Antibody Fv variants against a DUF6869 domain-containing protein

The target is a DUF6869 domain-containing protein from Gammaproteobacteria.

Target sequence: MEMEEFNAWVDAYIEVHDSDGANDEHHPCYWAIEKFADMEMDFPDLNWAAMLQIISTTTSDSVIQSLAEGPLEELVELHGVEYIDKIEKEAQSNLNFRLLLRELIETTDKTIWNRILRARSDD

Starting Fv, numbered sequentially along each chain: VH: QVQLEQSGAEVKKPGSSVKVSCKASGPSFGDPPISWVRQAPGQGLEWMGRIVINNGDANYAQKFQGRVTFTADKSTATSYMELRSLKSEDTAVYYCARKVLDDSGTPGAVWGLGTTVTVSS VL: DIVMTQSPLSLPVIPGEPASISCRSSQSVQNRRGINYLDWYLQKPGQSPQLLIYLASKRASGVPDRFSGSGSGTDFTLTISRVEAEDVGVYYCLQIYQPEQLTFGGGTKLEIK

Co-folded model of the target and the binder:
């Protein structure tokens, strides 16, 4: 995937959630929401990279909440065992990522959840 | 481009084991799993399991659980499939496969050419 | 295991005419957000399989637009709007709903009459 296409996806995701377009399938940026879902099973590394770029680009509460309720929740539910080490490492060095983690609801796997709780702690 | 290069054909006796390699080369995003799929002569495709090369995480189809082991060598980007206690019904072409993304972010797949394993006495 | 049942087993077609292949799963392969975890593959004679359709309805990279997928839940259809000679081979559906236990359909052989 070329960088130009990746950056366009990131920008469209921010736009659709900042413009109240997330409930309108006809919004010109709605495809960016769909792309996270299309990639989640087979390409979690792409979704991971996109989430990190989004939180580095904006602090919008609507965007951050949307990432936590969709892409991040699905990443942890589908790939939590694979991703928990990366989540902990990112949380150590990235305040925006810790703030994103704080919006995440309790995961199905309680061992994964307990590690997330520790990783997102201010202490 | 992305390629999967498999090891050559094997002839084995019942009760022995076989180890097939699959080397990934070319640019790819992330570390998508390598699937192992077999096809007996004149039969359909049968999924055996998958492995992630960089961390060694593997899942096995229930039919093969206990008989097959996947391993990986991160430094050579190579997956290995070892099938033990071979029987004549294990005669098949063994494929490796991986999902990929094109420049536009559209999914595709890459398959190896297959490795023929013949089990005969 | 989710059992995938394809029909017909063999499909003779005349070039230029449409073709449809059915795949039915023993349980739903649709998640809570409406995404159908069903892929379609073609294996041409003497070749490795190639991906045609992912997530039930989306064309894979480089796949001609005469191939389309439809359906949801347990019932899926691959349609070829105008069959070409190069389309001969065996078509397989694959559920990826259970990532620990993928299962292929039994295959549908498309042949030129």
């Amino acid at each position: 995937m070329e960088m130009e296409e990746f950056n366009a996806w990131v920008d469209a995701y921010i736009e659709v959630h900042d413009s109240d377009g997330a409930n309108d399938e006809h919004h010109p940026c709605y495809w960016a929401i769909e792309k996270f879902a299309d990639m989640e099973m087979d390409f979690p590394d792409l979704n991971w990279a996109a989430m990190l770029q989004i939180i580095s680009t904006t602090t919008s509460d609507s965007v951050i909440q949307s990432l936590a309720e969709g892409p991040l929740e699905e990443l942890v539910e589908l790939h939590g065992v694979e991703y928990i080490d990366k989540i902990e490492k990112e949380a150590q060095s990235n305040l925006n990522f810790r703030l994103l983690l704080r919006e995440l609801i309790e995961t199905t796997d309680k061992t994964i959840w307990n590690r997330i709780l520790r990783a997102r702690s201010d202490d | 481009q992305v390629q999967l290069e498999q090891s050559g054909a094997e002839v084995k006796k019942p009760g022995s084991s076989v180890k097939v390699s699959c080397k990934a080369s070319g640019p790819s995003f992330g570390d998508p799993p390598i699937s192992w799929v077999r096809q007996a002569p004149g039969q359909g495709l049968e999924w055996m399991g998958r492995i992630v090369i960089n961390n060694g995480d593997a899942n096995y189809a229930q039919k093969f659980q206990g008989r097959v082991t996947f391993t990986a060598d991160k430094s050579t980007a190579t997956s290995y499939m070892e099938l033990r206690s071979l029987k004549s019904e294990d005669t098949a072409v063994y494929y490796c496969a991986r999902k990929v993304l094109d420049d536009s972010g559209t999914p595709g797949a890459v398959w190896g050419l297959g490795t023929t394993v013949t089990v005969s006495s | 295991d989710i059992v995938m049942t394809q029909s017909p087993l063999s499909l003779p077609v005349i070039p230029g005419e449409p073709a449809s292949i059915s795949c039915r799963s023993s349980q739903s392969v649709q998640n809570r957000r409406g995404i159908n975890y069903l892929d379609w593959y073609l294996q041409k004679p003497g070749q490795s399989p190639q991906l045609l359709i992912y997530l039930a309805s989306k064309r894979a990279s480089g796949v001609p637009d005469r191939f389309s997928g439809s359906g949801s839940g347990t019932d899926f259809t691959l349609t070829i709007s105008r069959v070409e000679a190069e389309d001969v081979g065996v078509y397989y559906c694959l559920q990826i709903y259970q990532p620990e236990q993928l299962t292929f359909g039994g295959g549908t052989k498309l042949e030129i009459k």

All structures and binding outcomes reported here are computed, and none has been measured.

(1) The first variant is H:F29K + L:R32H + L:K58R (H: and L: mark the heavy and light chains; target residues have no prefix). Initially, H:F29 rests against D45 and L46, L:R32 forms salt bridges with E73 and E74, and L:K58 pairs with D38. Predicted affinity falls, so the starting design remains the current lead. L:R58 keeps the D38 bridge and reaches E34, but H:K29 only grazes M1 and F43, and L:H32 has just a hydrogen bond to E73. Thinner contact at these latter positions probably outweighs the gain.

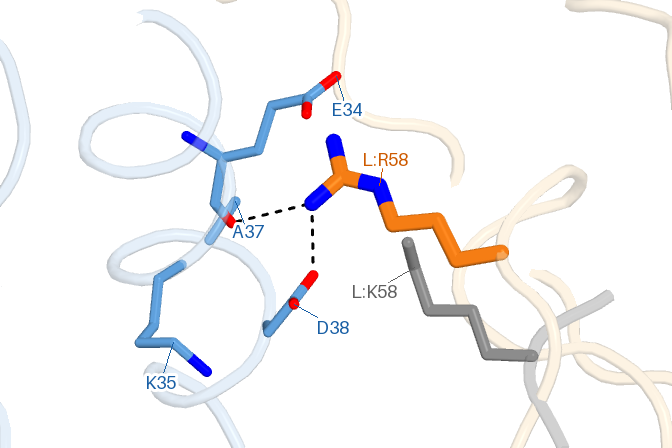
L:K58R beside E34, K35, A37 and D38, with the old side chain gray, the new one orange and target residues blue. The close-ups each come from a single predicted structure, whose polar contacts are dashed; only those that persist from model to model count as bonds in the text.

(2) H:K99Y + H:L101M + H:D103R alters CDR-H3, where H:K99 bridges to D42 and joins H:L101 against F43, while H:D103 makes a backbone hydrogen bond with E2 despite their like charges. The variant ranks far worse. It has no reliable bound pose; losing the D42 bridge and disturbing the fit around F43 are possible causes.

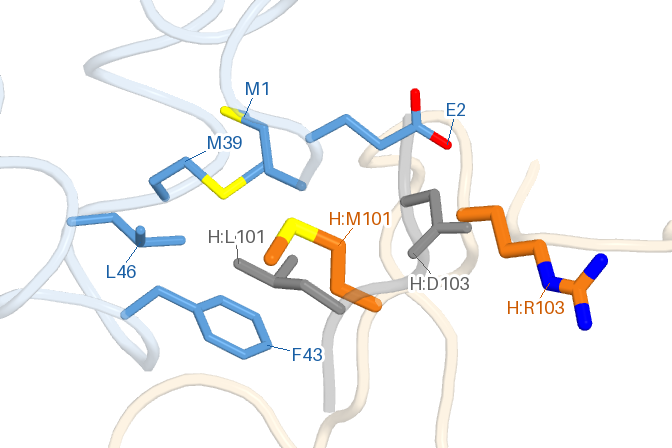
H:L101M and H:D103R with M1, E2, M39, F43 and L46.

(3) In H:N55Y + H:D102W + H:S104R, the old residues are lightly engaged: H:N55 has no stable contact, H:D102 bonds backbone to backbone with M1, and H:S104 brushes M1 and E5. Predicted affinity falls sharply. None of the larger side chains finds a firm partner, and the backbone bonds involving M1, E2 and D45 disappear. The added bulk may displace the heavy-chain loops.

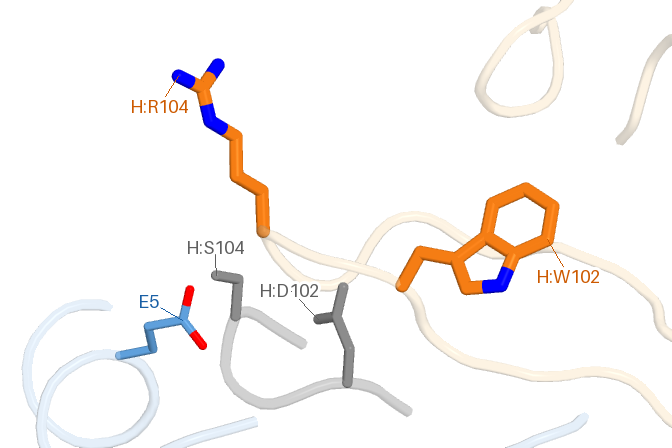
H:S104R and H:D102W shown with E5.

(4) H:S104K alone replaces the serine that skims M1 and E5. The ranking is essentially unchanged, and the swap is not kept. The lysine only grazes E5 and K35, suggesting that a positive charge adds little without a settled partner, even on an acidic target.

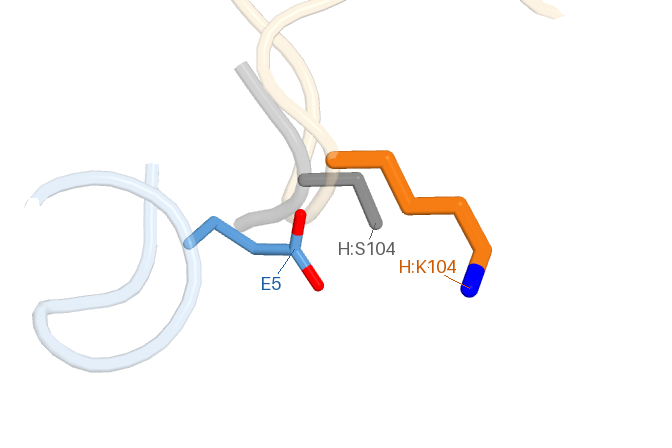
H:S104K near E5.

(5) H:V52D + L:R32N + L:L55H changes a valine with no stable contact, the arginine bridging E73 and E74, and a leucine lying against D38. It comes out behind in the prediction. L:H55 still meets D38, but L:N32 loses hold of the target, and H:D52 sits near the similarly charged E82. Lost contact and new repulsion are both plausible costs.

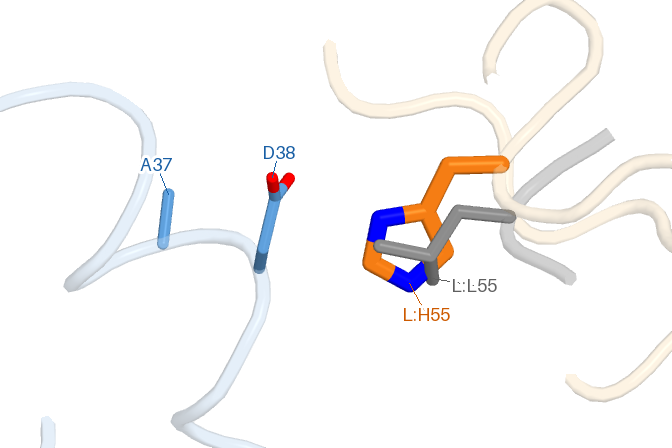
L:L55H beside A37 and D38.

(6) H:D102E + L:R32L + L:R33I lengthens the aspartate whose backbone binds M1 and replaces neighboring CDR-L1 arginines, which between them pair with E40, E73 and E74. The combination is expected to reduce affinity greatly. No dependable pose emerges. Leucine and isoleucine side chains offer the glutamates neither charge nor hydrogen bonds, which seems a likelier cause than the conservative heavy-chain swap.

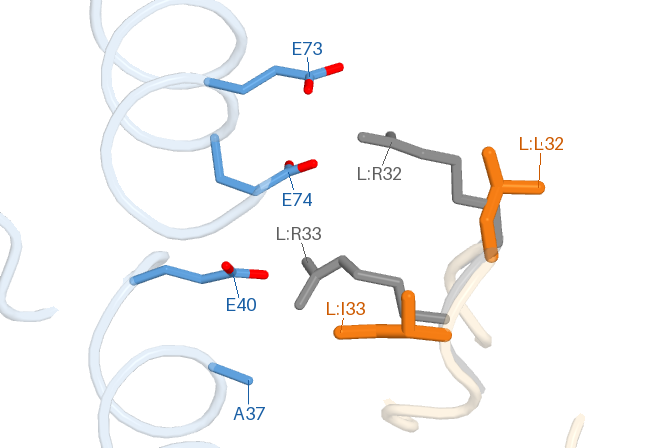
L:R33I and L:R32L, laid onto the earlier design's pose, with A37, E40, E73 and E74.

(7) H:S104G removes the small side chain at the fringe of M1 and E5. Predicted affinity holds about level, and the starting design stays in place. Glycine retains a faint touch on E5. Together with variant 4, this suggests that the serine contributes little.

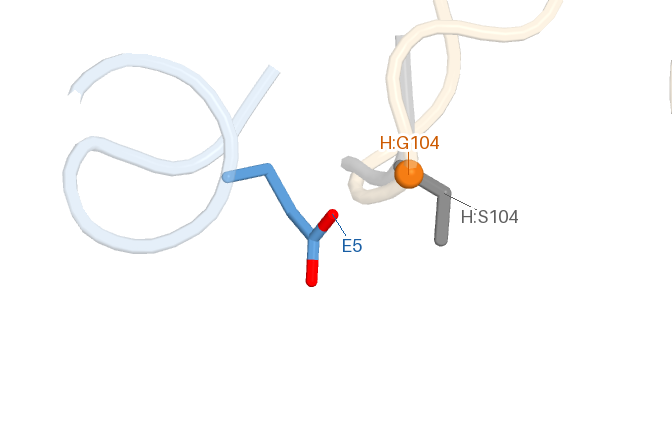
H:S104G near E5.

(8) H:F29D + L:L55H + L:K58R replaces the phenylalanine on D45 and L46 and the leucine and lysine on D38. It ranks about even with the current lead and is not adopted. H:D29 hydrogen-bonds to the M1 backbone and lies against M1, F43 and L46. L:H55 stays on D38, and L:R58 bridges E34 and D38. These gains may offset the lost backbone bonds of H:D31 and H:D102.

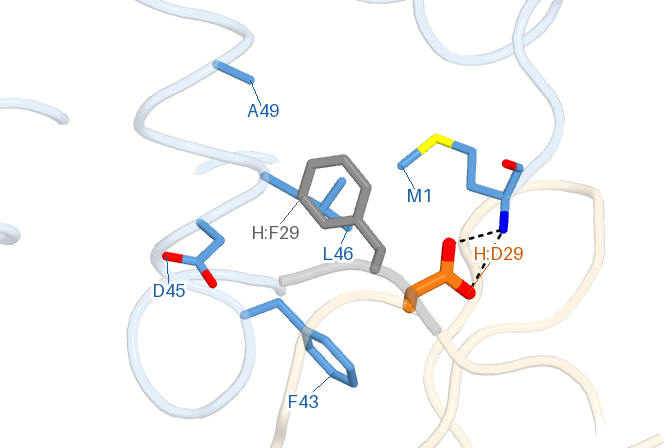
H:F29D among M1, F43, D45, L46 and A49.

(9) H:D57F puts an aromatic ring in place of a CDR-H2 aspartate that has no lasting target contact. Predicted affinity rises, and this variant becomes the current lead. H:F57 settles against V81 and E82. The ring probably adds nonpolar contact with the valine and the glutamate's carbon chain, and removing a negative charge near E82 may also help.

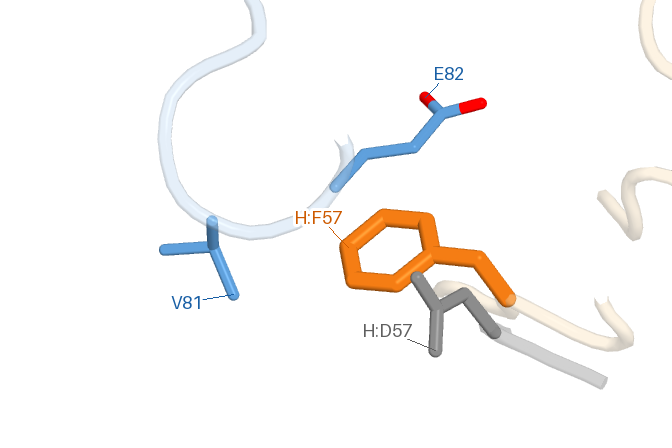
H:D57F beside V81 and E82.

(10) H:F29S shrinks a residue that now touches F6, L46 and A49. The prediction shows no clear change, so the swap is set aside. H:S29 sits against M1 and hydrogen-bonds to its backbone, while H:D102 and H:D103 lose their backbone bonds to M1 and E2. One way of holding the target's N-terminus appears to substitute for another.

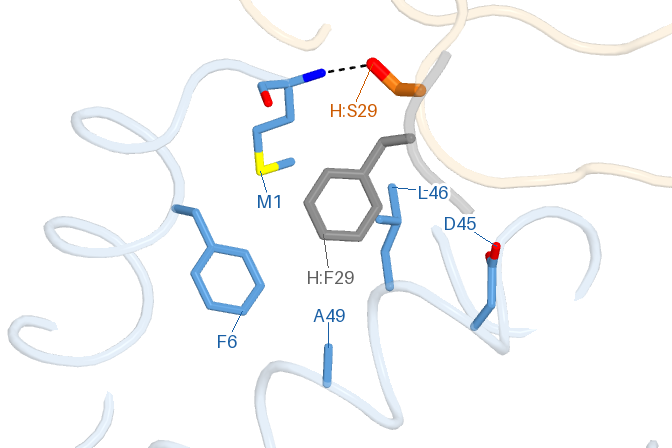
H:F29S with M1, F6, D45, L46 and A49.

(11) H:F29T + H:L101D + L:L55D changes the same phenylalanine, along with H:L101, which contacts M1, M39 and F43, and L:L55, which contacts D38. The variant comes out far behind in the prediction and cannot be placed reliably on the target. One aspartate would face a hydrophobic patch and the other an acid, so either could be responsible.

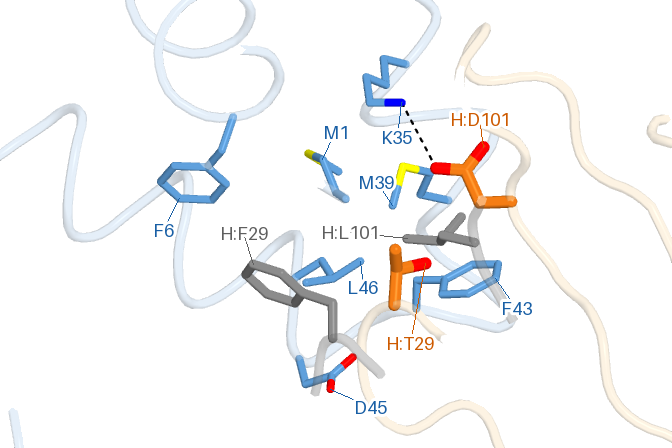
H:L101D and H:F29T with target residues including M1, M39, F43 and L46.

(12) H:P107I + L:Y37R + L:I96T replaces a proline on M39 and F43, a tyrosine that hydrogen-bonds to E40 and touches M41, and an isoleucine also on M41. The set is expected to enhance affinity, and all three swaps join H:D57F in the current lead. L:R37 forms salt bridges with E40 and E74, H:I107 lies against D38 and F43, and L:T96 scarcely reaches M41. The arginine's fit to the acidic cluster is an attractive explanation, although no swap is tested alone.

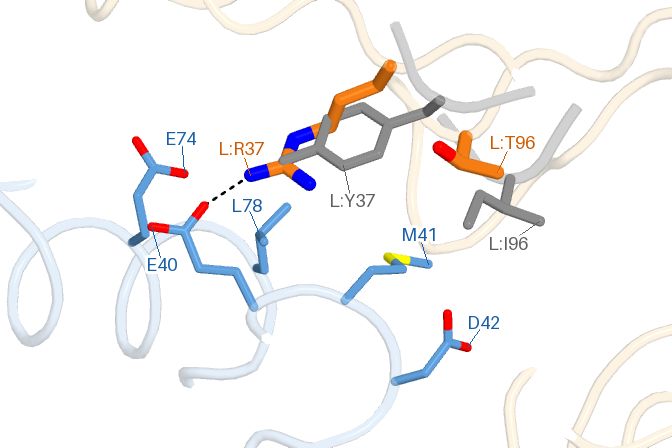
L:Y37R and L:I96T with E40, M41, D42, E74 and L78.

(13) H:F57N + L:R37Y + L:T96I exchanges the ring on V81 and E82, the arginine paired with E40 and E74, and the threonine at the edge of M41. It ranks far worse than the current lead. H:N57 only brushes E82, L:Y37 resumes its E40 hydrogen bond and M41 contact, and L:I96 hardly meets M41. Giving up the ring's packing and the salt bridges together probably explains the large drop.

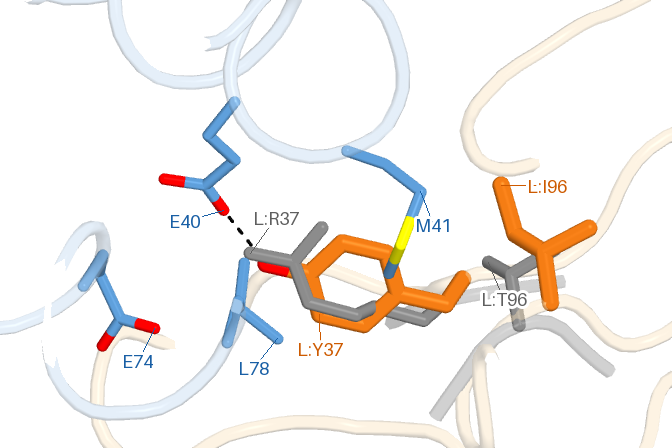
L:R37Y and L:T96I with E40, M41, E74 and L78.

(14) H:F29S + L:T96I + L:Y97L alters the phenylalanine now on M1 and L46, the threonine grazing M41, and a CDR-L3 tyrosine without a stable contact. The variant comes out ahead in the prediction and becomes the current lead. H:S29 bonds to the M1 backbone, L:I96 and L:L97 lightly touch M41, L:L97 also skims L78, and nearby L:P99 gains contact with H79. Since H:F29S was neutral in an earlier background, a better-seated CDR-L3 may contribute, but these modest contacts do not settle the cause.

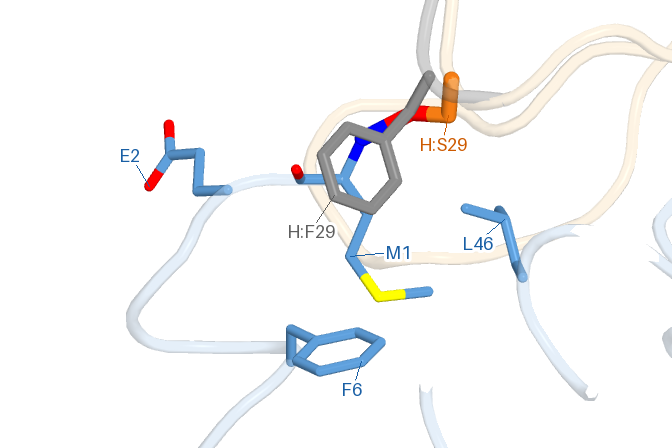
H:F29S with M1, E2, F6 and L46.

(15) L:R32Y replaces the arginine that forms salt bridges with E73 and E74. Predicted affinity is about the same, and the arginine is retained. The tyrosine lies against both glutamates and hydrogen-bonds to them. A large neutral donor can apparently stand in for the charge here, at least with L:R37 present.

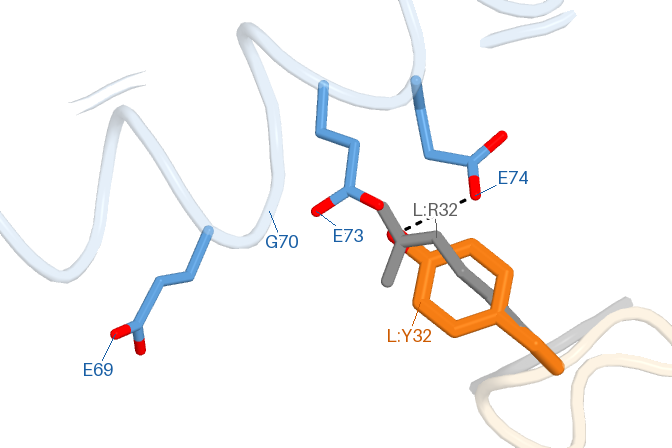
L:R32Y beside E69, G70, E73 and E74.

(16) H:F57N + H:K99R + H:I107P changes the ring on V81 and E82, the lysine on D42 and F43, and the isoleucine on D38. The combination is expected to hurt and is not kept. H:R99 preserves the lysine's contacts, including the salt bridge, whereas H:N57 and H:P107 make only glancing contact with E82 and D38, respectively. Reduced packing at those positions is the likely cost.

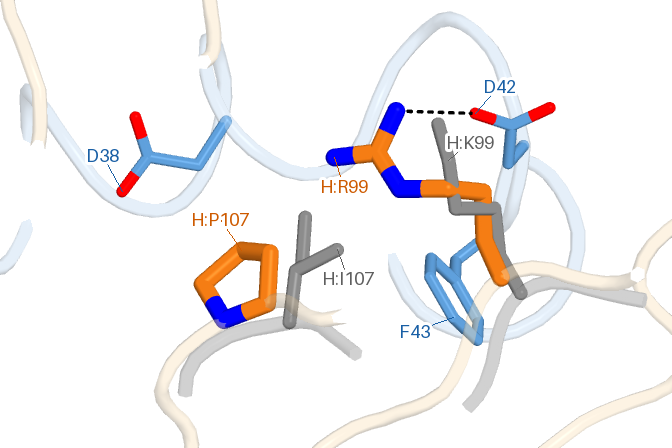
H:K99R and H:I107P with D38, D42 and F43.

(17) H:L101S + H:G105R + L:L55K replaces the leucine on M39 and F43, a glycine just reaching E5 and K35, and the leucine on D38. Predicted affinity falls steeply, and no trustworthy pose results. As in variants 2 and 11, losing H:L101 may undo hydrophobic packing, though an arginine in place of glycine could also distort CDR-H3.

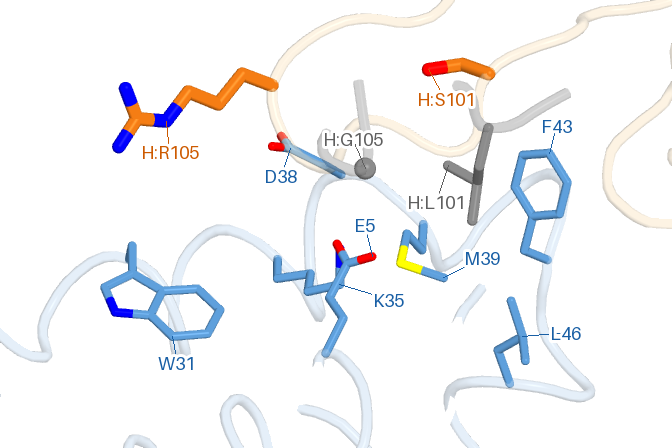
H:L101S and H:G105R with target residues including E5, K35, M39 and F43.

The best design overall is variant 14, which ranks far better than the start and has a confidently predicted interface. It carries H:F29S + H:D57F + H:P107I + L:Y37R + L:Y97L, with L:I96 restored.

Final sequence: VH: QVQLEQSGAEVKKPGSSVKVSCKASGPSSGDPPISWVRQAPGQGLEWMGRIVINNGFANYAQKFQGRVTFTADKSTATSYMELRSLKSEDTAVYYCARKVLDDSGTIGAVWGLGTTVTVSS VL: DIVMTQSPLSLPVIPGEPASISCRSSQSVQNRRGINRLDWYLQKPGQSPQLLIYLASKRASGVPDRFSGSGSGTDFTLTISRVEAEDVGVYYCLQILQPEQLTFGGGTKLEIK

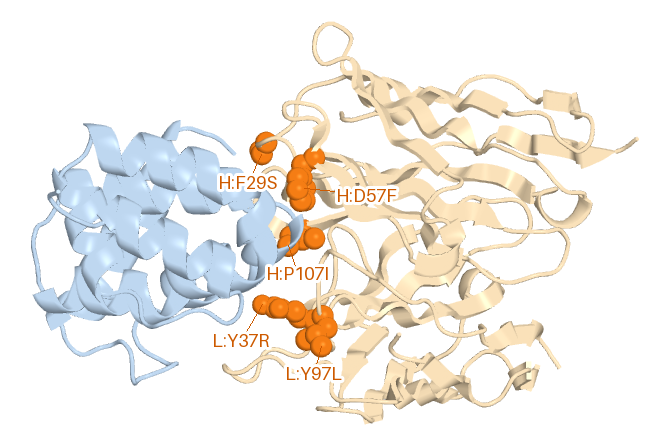
The whole final complex, with the target pale blue, the binder pale orange and side chains that differ from the start as orange spheres.

Against this acidic, largely helical site, the predictions favor positive side chains that have definite partners. L:R37 pairs with E40 and E74, L:R32 with E73 and E74, L:K58 with D38, H:K99 with D42, and H:R50 with E82. Tyrosine is an acceptable alternative at L:32, while an unpaired lysine at H:104 brings no predicted gain.

They also favor nonpolar packing among these charges. Phenylalanine at H:57, against V81 and E82, is the only gain traced to a single swap. Support for leucine at H:101 on M39 and F43 and for isoleucine at H:107 on D38 comes from combined swaps, as does support for a hydrophobic CDR-L3 near M41, L78 and H79. H:29 accepts either phenylalanine or a small polar residue that bonds to the M1 backbone.

The predictions argue against placing acids beside D38 or E82, making both L:R32 and L:R33 aliphatic, and crowding the tip of CDR-H3 with bulky residues. They also favor leaving H:L101 alone, since every variant that replaces it loses a reliable pose. Each of these cautions is inferred from variants carrying several swaps.